# Designing a nanobody against a Leptospira PilZ domain protein

The target is a PilZ domain-containing protein from Leptospira.

Target sequence: MMTQSPIHILPRKRTRFRATVVSILSHKNPEQSRILLQDICLLISGKSIIQSQLFYLSRKFSSMNLKSGDEVEFDARIKPDRKGLSSNSIRLNYPTKIFRYSPGKERLLF

Starting nanobody, numbered sequentially rather than by an antibody scheme: QVQLQESGGGLVQPGGSLRLSCAASGTTLPLPYAGWYRQAPGKERELVASIIINGSTNYAESVEGRFTISRDNVKNTLYLQMNSLKPEDTAMYYCRDPFYDSWGQGTQVTVSS

A model of the two together, with the target as the first chain:
């Protein structure tokens, strides 16, 4: 079972992550719809840092027609999770540059 | 509107056990993400355990091996089984549903010799 990394040894600046889509969570108020991601890892090292987290289903996510099992990459900043959105003591904030991961394109992404 | 109500707290001696329950009302669907948090006096609220809709669980390092999160989707109830309790586990325990942005009112757990 994976233990949490202490926040003081994790990147403090925006960095790049990979994660797997668990589900798209529709809300009767669309602005409160969410996307649940799991297996959130630092892209470069592959180190797992968050087992699962809820994110708002922003236009950046919804425009990609994501579904369960899809893999994504994105930039984000690590923050303490005082809002209870993450399975860990930390959360990712403000995801940008979201890309649907394609196994056939992995060699092009370094 | 989802409302959460915790129960099962109390006073227990070190080494004892308690089972917390969190009843969710206002929905018939399983909560997609649910967790237990705790707050001791003078400390920030911290995650204890979480469970997501696909059944995956996660635990704070301080409780791993001693606490077990589970749920009953028929009763729409979240549980926290707490074994081998220590004085450091003394806190108000809260149930959390971040999808509906709901917190329970809390149930006090006190571990005292």
């Amino acid at each position: 079972m994976m233990t949490q990394s202490p926040i003081h040894i994790l990147p403090r600046k925006r960095t790049r992550f990979r994660a797997t889509v668990v589900s798209i969570l529709s809300h009767k108020n669309p602005e409160q719809s969410r996307i649940l991601l799991q297996d959130i890892c630092l892209l470069i090292s592959g180190k797992s840092i968050i087992q699962s987290q809820l994110f708002y289903l922003s236009r950046k996510f919804s425009s990609m027609n994501l579904k369960s099992g899809d893999e994504v990459e994105f930039d984000a900043r690590i923050k303490p999770d005082r809002k209870g959105l993450s399975s860990n003591s930390i959360r990712l904030n403000y995801p940008t540059k979201i890309f649907r991961y394609s196994p056939g394109k992995e060699r092009l992404l370094f | 509107q989802v409302q959460l109500q915790e129960s099962g707290g109390g006073l227990v001696q070190p080494g004892g056990s308690l089972r917390l329950s969190c009843a969710a009302s206002g929905t018939t669907l399983p909560l997609p993400y649910a967790g237990w948090y705790r707050q001791a006096p003078g400390k920030e609220r911290e995650l204890v355990a979480s469970i997501i809709i696909n059944g995956s669980t996660n635990y704070a390092e301080s409780v791993e091996g001693r606490f077990t999160i589970s749920r009953d989707n028929v009763k729409n109830t979240l549980y926290l089984q707490m074994n081998s309790l220590k004085p450091e586990d003394t806190a108000m325990y809260y149930c959390r549903d971040p999808f509906y942005d709901s917190w329970g009112q809390g149930t006090q757990v006190t571990v005292s010799s």

All structures and outcomes here are computed predictions, and none has been tested experimentally.

## Trial 1

Q: With tryptophan in place of both Arg96 and Pro98, and glutamate in place of Phe99, is the nanobody's predicted binding increased, decreased or unchanged?

A: Greatly decreased, so the starting sequence remains the working design. In the original CDR3, Arg96 hydrogen-bonds to the backbone of target Lys83, Pro98 lies against target Leu54 and Leu85, and Phe99 against target Leu25, His27 and Arg34. The variant has no reliable placement, and no single mutation can be blamed.

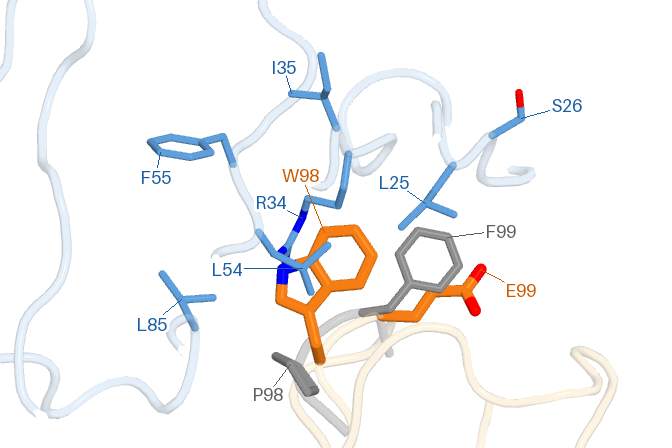
Trp98 and Glu99 overlaid on the earlier pose near target Leu25, Arg34 and Leu54, with old side chains gray, new ones orange and target residues blue. Each close-up shows one of several predicted models, with close polar atoms joined by dashes; the discussion ignores those that don't recur across predictions.

## Trial 2

Q: What consequence do histidine in place of Asn58 and glutamate in place of Tyr100 have for modelled binding?

A: It becomes stronger, and both mutations are kept. In CDR2, His58 preserves asparagine's packing against target Gln51 and Ser87 and its hydrogen bond to the Ser87 backbone, while adding one to Gln51. In CDR3, Glu100 hydrogen-bonds to target His27, where tyrosine only packed. Either new bond could contribute.

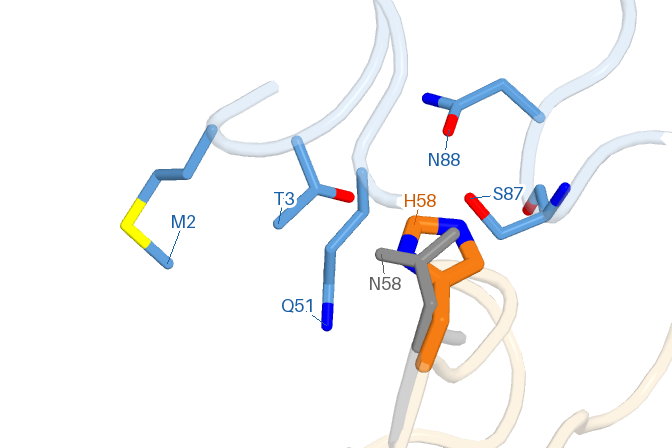
Histidine in place of Asn58, near target Gln51, Ser87 and Asn88.

## Trial 3

Q: Is a variant with histidine in place of Ser50 expected to bind more tightly than the working design?

A: No, predicted binding is essentially unchanged, and Ser50 stays. This CDR2 serine only grazes target Ser87, whereas histidine packs against it and hydrogen-bonds to target Ser52. Binder Tyr33 gains contacts too, yet these additions bring no clear benefit.

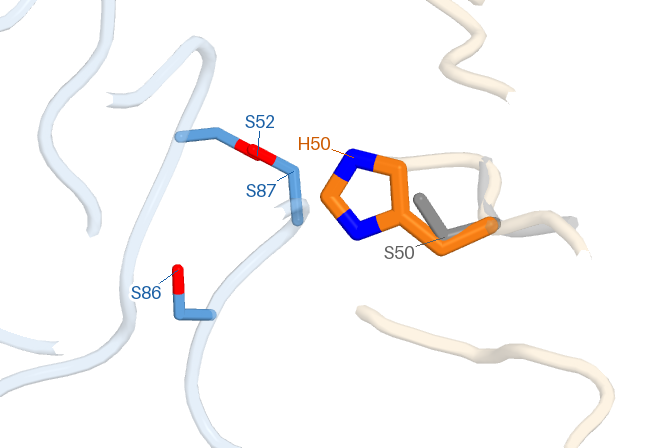
Histidine in place of Ser50, near target Ser52, Ser86 and Ser87.

## Trial 4

Q: Do threonine in place of Tyr33 and isoleucine in place of Phe99 give predicted binding at least as good as the working design's?

A: No, it falls far short, and both are dropped. Tyr33, in CDR1, nestles among target Leu36, Ser52, Leu54, Leu85 and Ser86 and hydrogen-bonds to the backbone of Ser86 and Ser87. With its ring and that of Phe99 exchanged for smaller, branched side chains, no dependable pose emerges.

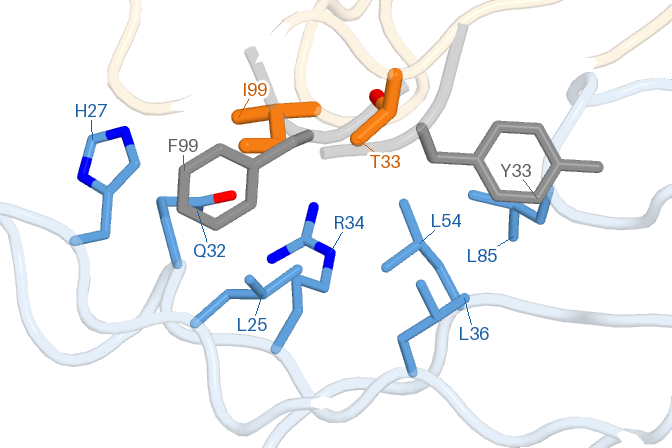
Thr33 and Ile99 overlaid on the earlier pose, near target Leu25, His27, Leu36 and Leu54.

## Trial 5

Q: How does serine in place of Tyr33 affect the computed thermodynamic favourability of binding?

A: It goes down sharply, and Tyr33 stays. This mutation alone leaves the complex unresolved. Serine retains a hydroxyl, but is probably too short to reach the target backbone or cover the nearby leucines.

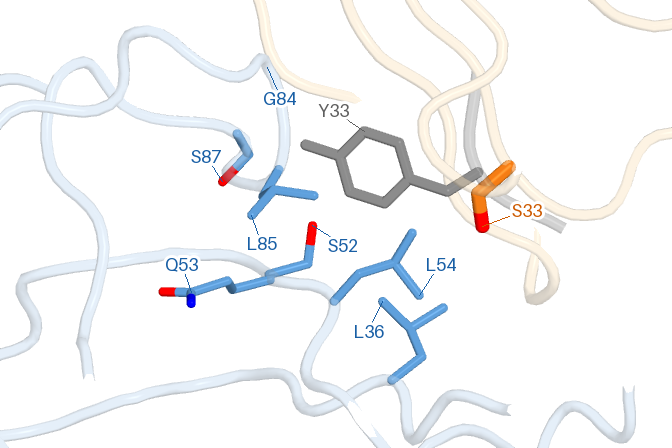
Ser33 overlaid on the earlier pose, near target Leu36, Leu54 and Ser87.

## Trial 6

Q: Up, down or flat: predicted binding with glutamate in place of Tyr33?

A: Far down, so it is discarded. Again no trustworthy pose appears. Glutamate reaches farther than serine, but would put a charge among the target's leucines, which likely prefer a broad, nonpolar ring.

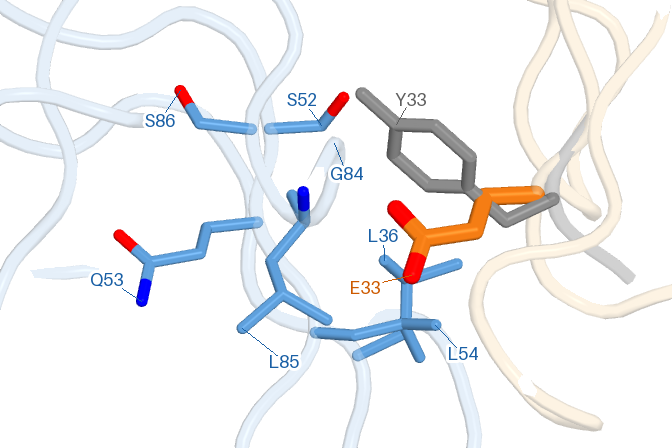
Glu33 overlaid on the earlier pose, near target Leu36, Leu54 and Leu85.

## Trial 7

Q: Does phenylalanine in place of Pro98 leave modelled binding increased, decreased or unchanged?

A: Increased, and Phe98 joins the working design. Proline rested on target Leu54 and Leu85, while phenylalanine only brushes Leu54, Gly84 and Ser86, so the benefit may be indirect. Binder Tyr33 now hydrogen-bonds to target Ser52, binder Arg96 bonds to the target's Gly84 backbone, and binder Ile52 meets target Gln38. These gains apparently outweigh Tyr33 leaving target Ser86 and binder Tyr37 leaving Gly84.

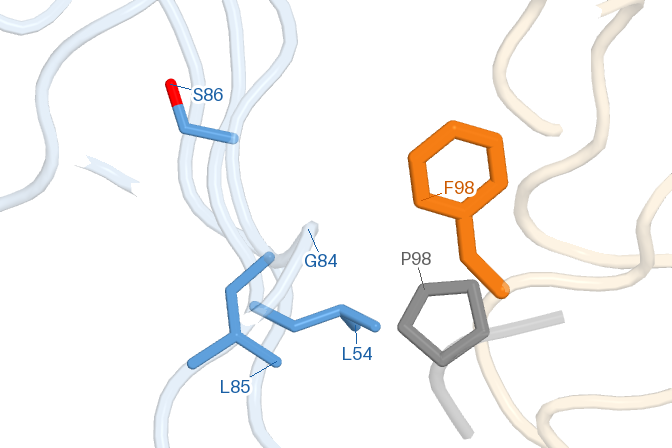
Phenylalanine in place of Pro98, near target Leu54, Gly84, Leu85 and Ser86.

## Trial 8

Q: What consequence does phenylalanine in place of Tyr33 have for predicted binding?

A: It becomes weaker, and the mutation is set aside. The ring still lies against target Leu36 and Leu54, but without the hydroxyl it cannot hydrogen-bond to target Ser52 or the Ser87 backbone. The nanobody shifts, its Leu47 and His58 lose Ser87, and its Arg96 approaches the like-charged target Lys83.

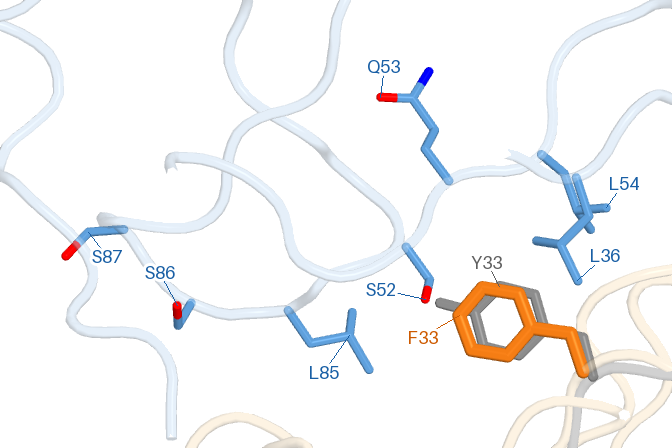
Phenylalanine in place of Tyr33, near target Leu36, Ser52, Leu54 and Ser87.

## Trial 9

Q: With methionine in place of Arg96, is the nanobody expected to bind more tightly than the working design?

A: No, predicted binding is weaker, and Arg96 stays. Methionine's side chain cannot donate arginine's hydrogen bond to the target's Gly84 backbone and finds no lasting contact. The pose moves: framework residues Tyr37 and Leu47 make new contacts with the target's Lys83–Leu85 stretch, but binder Tyr33 loses both hydrogen bonds and Leu47 leaves target Ser87.

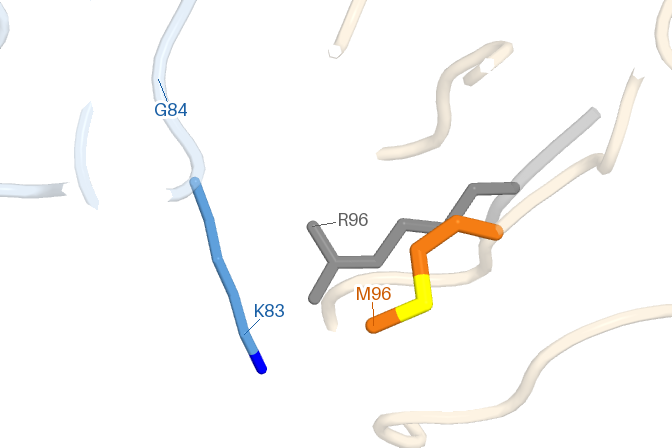
Methionine in place of Arg96, near target Lys83 and Gly84.

## Trial 10

Q: With leucine in place of Tyr33, asparagine in place of His58 and glutamate in place of Phe98, does modelled binding at least match the working design's?

A: No, it falls short, and none is kept. Leu33 holds only target Leu54, Asn58 bonds to target Gln51 but lets go of Ser87, and Glu98 makes only glancing contact. The shifted pose also costs binder Arg96 its backbone bond. Which mutation matters most is unclear.

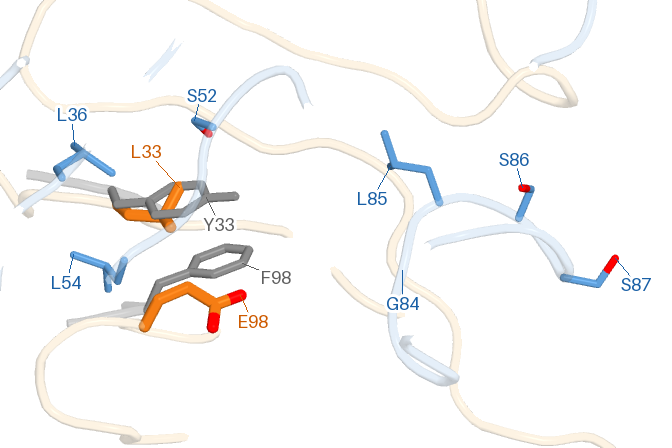
Leu33 and Glu98 in place of tyrosine and phenylalanine, near target Leu36, Leu54 and Gly84.

## Trial 11

Q: How is the predicted favourability of binding affected by lysine in place of His58 and tyrosine in place of Phe98?

A: It goes down, and both are dropped. Lys58 keeps target Gln51 but loses Ser87, and Tyr98 merely skims target Leu54. Binder Tyr33, Leu47 and Arg96 also lose their hold on the target's Gly84–Ser87 loop. A salt bridge from binder Asp101 to target Lys83 and a renewed bond from binder Glu100 to target His27 apparently cannot compensate.

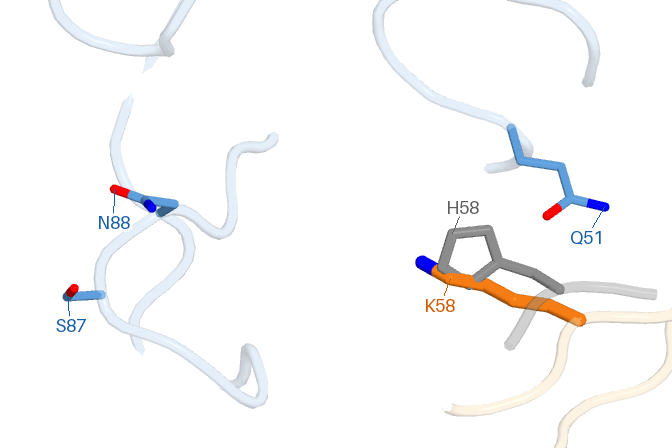
Lysine in place of His58, near target Gln51, Ser87 and Asn88.

## Trial 12

Q: Up, down or flat: computed binding with isoleucine in place of Pro32 and glutamine in place of both His58 and Arg96?

A: Far down, and all are discarded. The mutations touch CDR1's contact with target Leu25 and two backbone hydrogen bonds, to target Ser87 and Gly84. The variant cannot be placed with confidence, so their separate effects are unknown.

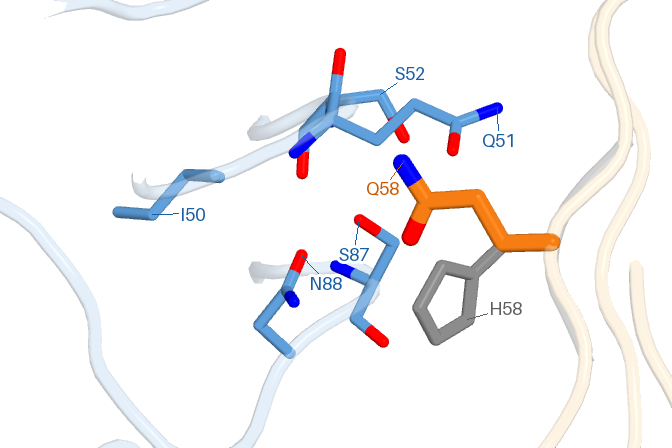
Gln58 overlaid on the earlier pose, near target Gln51, Ser52 and Ser87.

## Trial 13

Q: With phenylalanine in place of Pro32 and leucine in place of Tyr33, is predicted binding increased, decreased or unchanged?

A: Greatly decreased, and neither is kept. No convincing pose forms. Leucine cannot make tyrosine's side-chain hydrogen bonds, and replacing the rigid proline that rests on target Leu25 may also reshape CDR1.

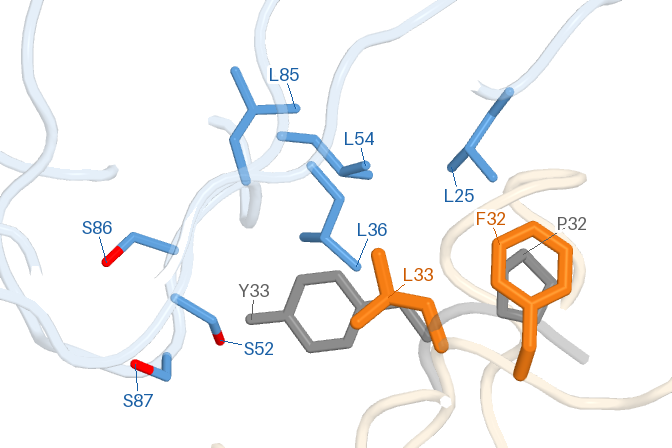
Phe32 and Leu33 overlaid on the earlier pose, near target Leu25, Leu36 and Leu54.

## Trial 14

Q: What consequence do threonine in place of Arg96 and tyrosine in place of Glu100 have for modelled binding?

A: It becomes much weaker, and both are dropped. Neither new residue stays in touch with the target, and binder Tyr33 loses its bond to target Ser52. Since Glu100 only grazes target His27 in the working design, losing arginine's bond to target Gly84 is the likelier cause, though this trial cannot separate them.

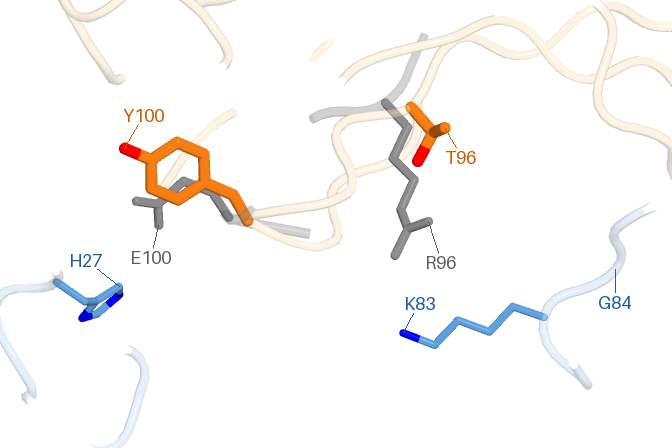
Thr96 and Tyr100 in place of arginine and glutamate, near target His27, Lys83 and Gly84.

## Trial 15

Q: Are leucine in place of Tyr33 and serine in place of Asn54 expected to give tighter binding than the working design?

A: No, predicted binding is much weaker, and neither is kept. Leu33 again reaches only target Leu54. In CDR2, Asn54 packs against target Val22 and hydrogen-bonds to target Gln38, while the shorter serine scarcely reaches either. Both losses plausibly contribute.

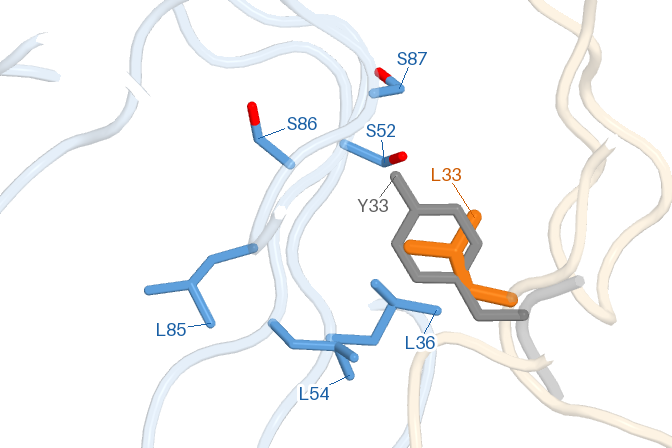
Leucine in place of Tyr33, near target Leu36, Ser52 and Leu54.

## Trial 16

Q: With aspartate in place of Thr28, glutamate in place of Leu29 and phenylalanine in place of Tyr33, does predicted binding at least match the working design's?

A: Yes, and surpasses it, so all three are carried forward. Phe33 gives up tyrosine's hydrogen bonds but packs against target Leu36, Ser52, Leu54 and Ser87, and binder Phe98 settles onto target Gly84. Phe33 alone fared worse in trial 8, so the acidic pair makes the difference in this setting. Contacts do not explain how, since CDR1 positions 28 and 29 have no steady partner before or after. Long-range attraction to the positively charged target, or altered loop shape, is possible.

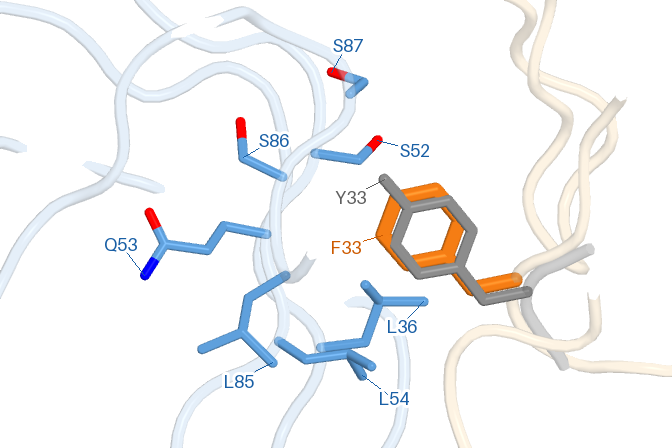
Phenylalanine in place of Tyr33, near target Leu36, Ser52, Leu54 and Ser87.

## Trial 17

Q: How does glycine in place of Arg96 affect the computed favourability of binding?

A: It goes down steeply, and Arg96 stays. Glycine loses the hydrogen bond to the target's Gly84 backbone and may also loosen CDR3. Together with the methionine result, this suggests that the position needs a long hydrogen-bond donor.

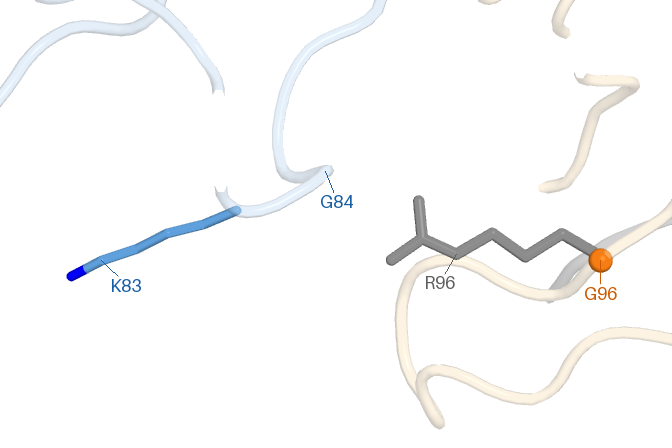
Glycine in place of Arg96, near target Lys83 and Gly84.

## Trial 18

Q: Up, down or flat: predicted binding with valine in place of Ala34, asparagine in place of His58 and glutamate in place of Phe98?

A: Far down, and all are discarded. Position 34 makes no lasting target contact with either side chain. Asn58 bonds to target Gln51 but trades Ser87 for Leu85, and Glu98 leaves target Gly84. As the pose shifts, binder Phe33 and Leu47 also lose Ser87, and Arg96 loses its backbone bond, echoing trial 10.

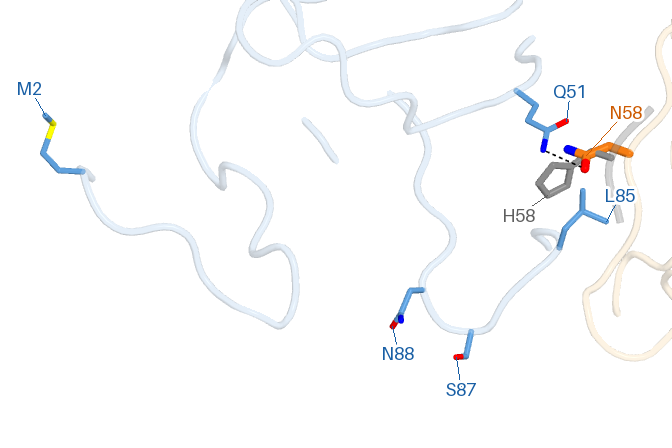
Asparagine in place of His58, near target Gln51, Leu85 and Ser87.

## The final design

The best design overall comes from trial 16 and carries Asp28, Glu29, Phe33, His58, Phe98 and Glu100. Its interface is confidently modelled, and its predicted binding is far better than the starting nanobody's.

Final sequence: QVQLQESGGGLVQPGGSLRLSCAASGTDEPLPFAGWYRQAPGKERELVASIIINGSTHYAESVEGRFTISRDNVKNTLYLQMNSLKPEDTAMYYCRDFFEDSWGQGTQVTVSS

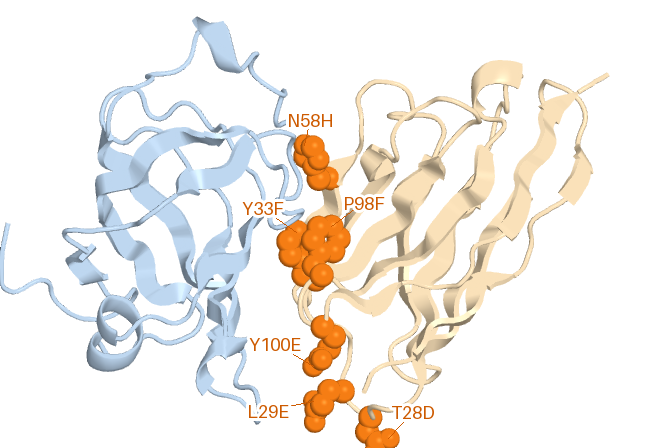
The final complex, with the target pale blue, the binder pale orange and side chains that differ from the start as orange spheres.

## What this target wants from a binder

The predictions favor an aromatic ring at binder position 33, against target Leu36 and Leu54: tyrosine, or phenylalanine when accompanied by Asp28 and Glu29. They also favor a firm hold on the target's Gly84–Ser87 loop, with arginine at 96 and histidine at 58 hydrogen-bonding to its backbone, and phenylalanine at 98 and leucine at 47 packing against it.

Binder Pro32 and Phe99 cover target Leu25, Ile52 and Asn54 engage target Gln38, and the Thr57 backbone bonds to target Gln51, though none of these is tested alone.

The predictions argue against small, charged or aliphatic side chains at 33, against replacing Arg96, and against mutations that pull the binder off target Ser87. New contacts elsewhere do not by themselves assure better predicted binding.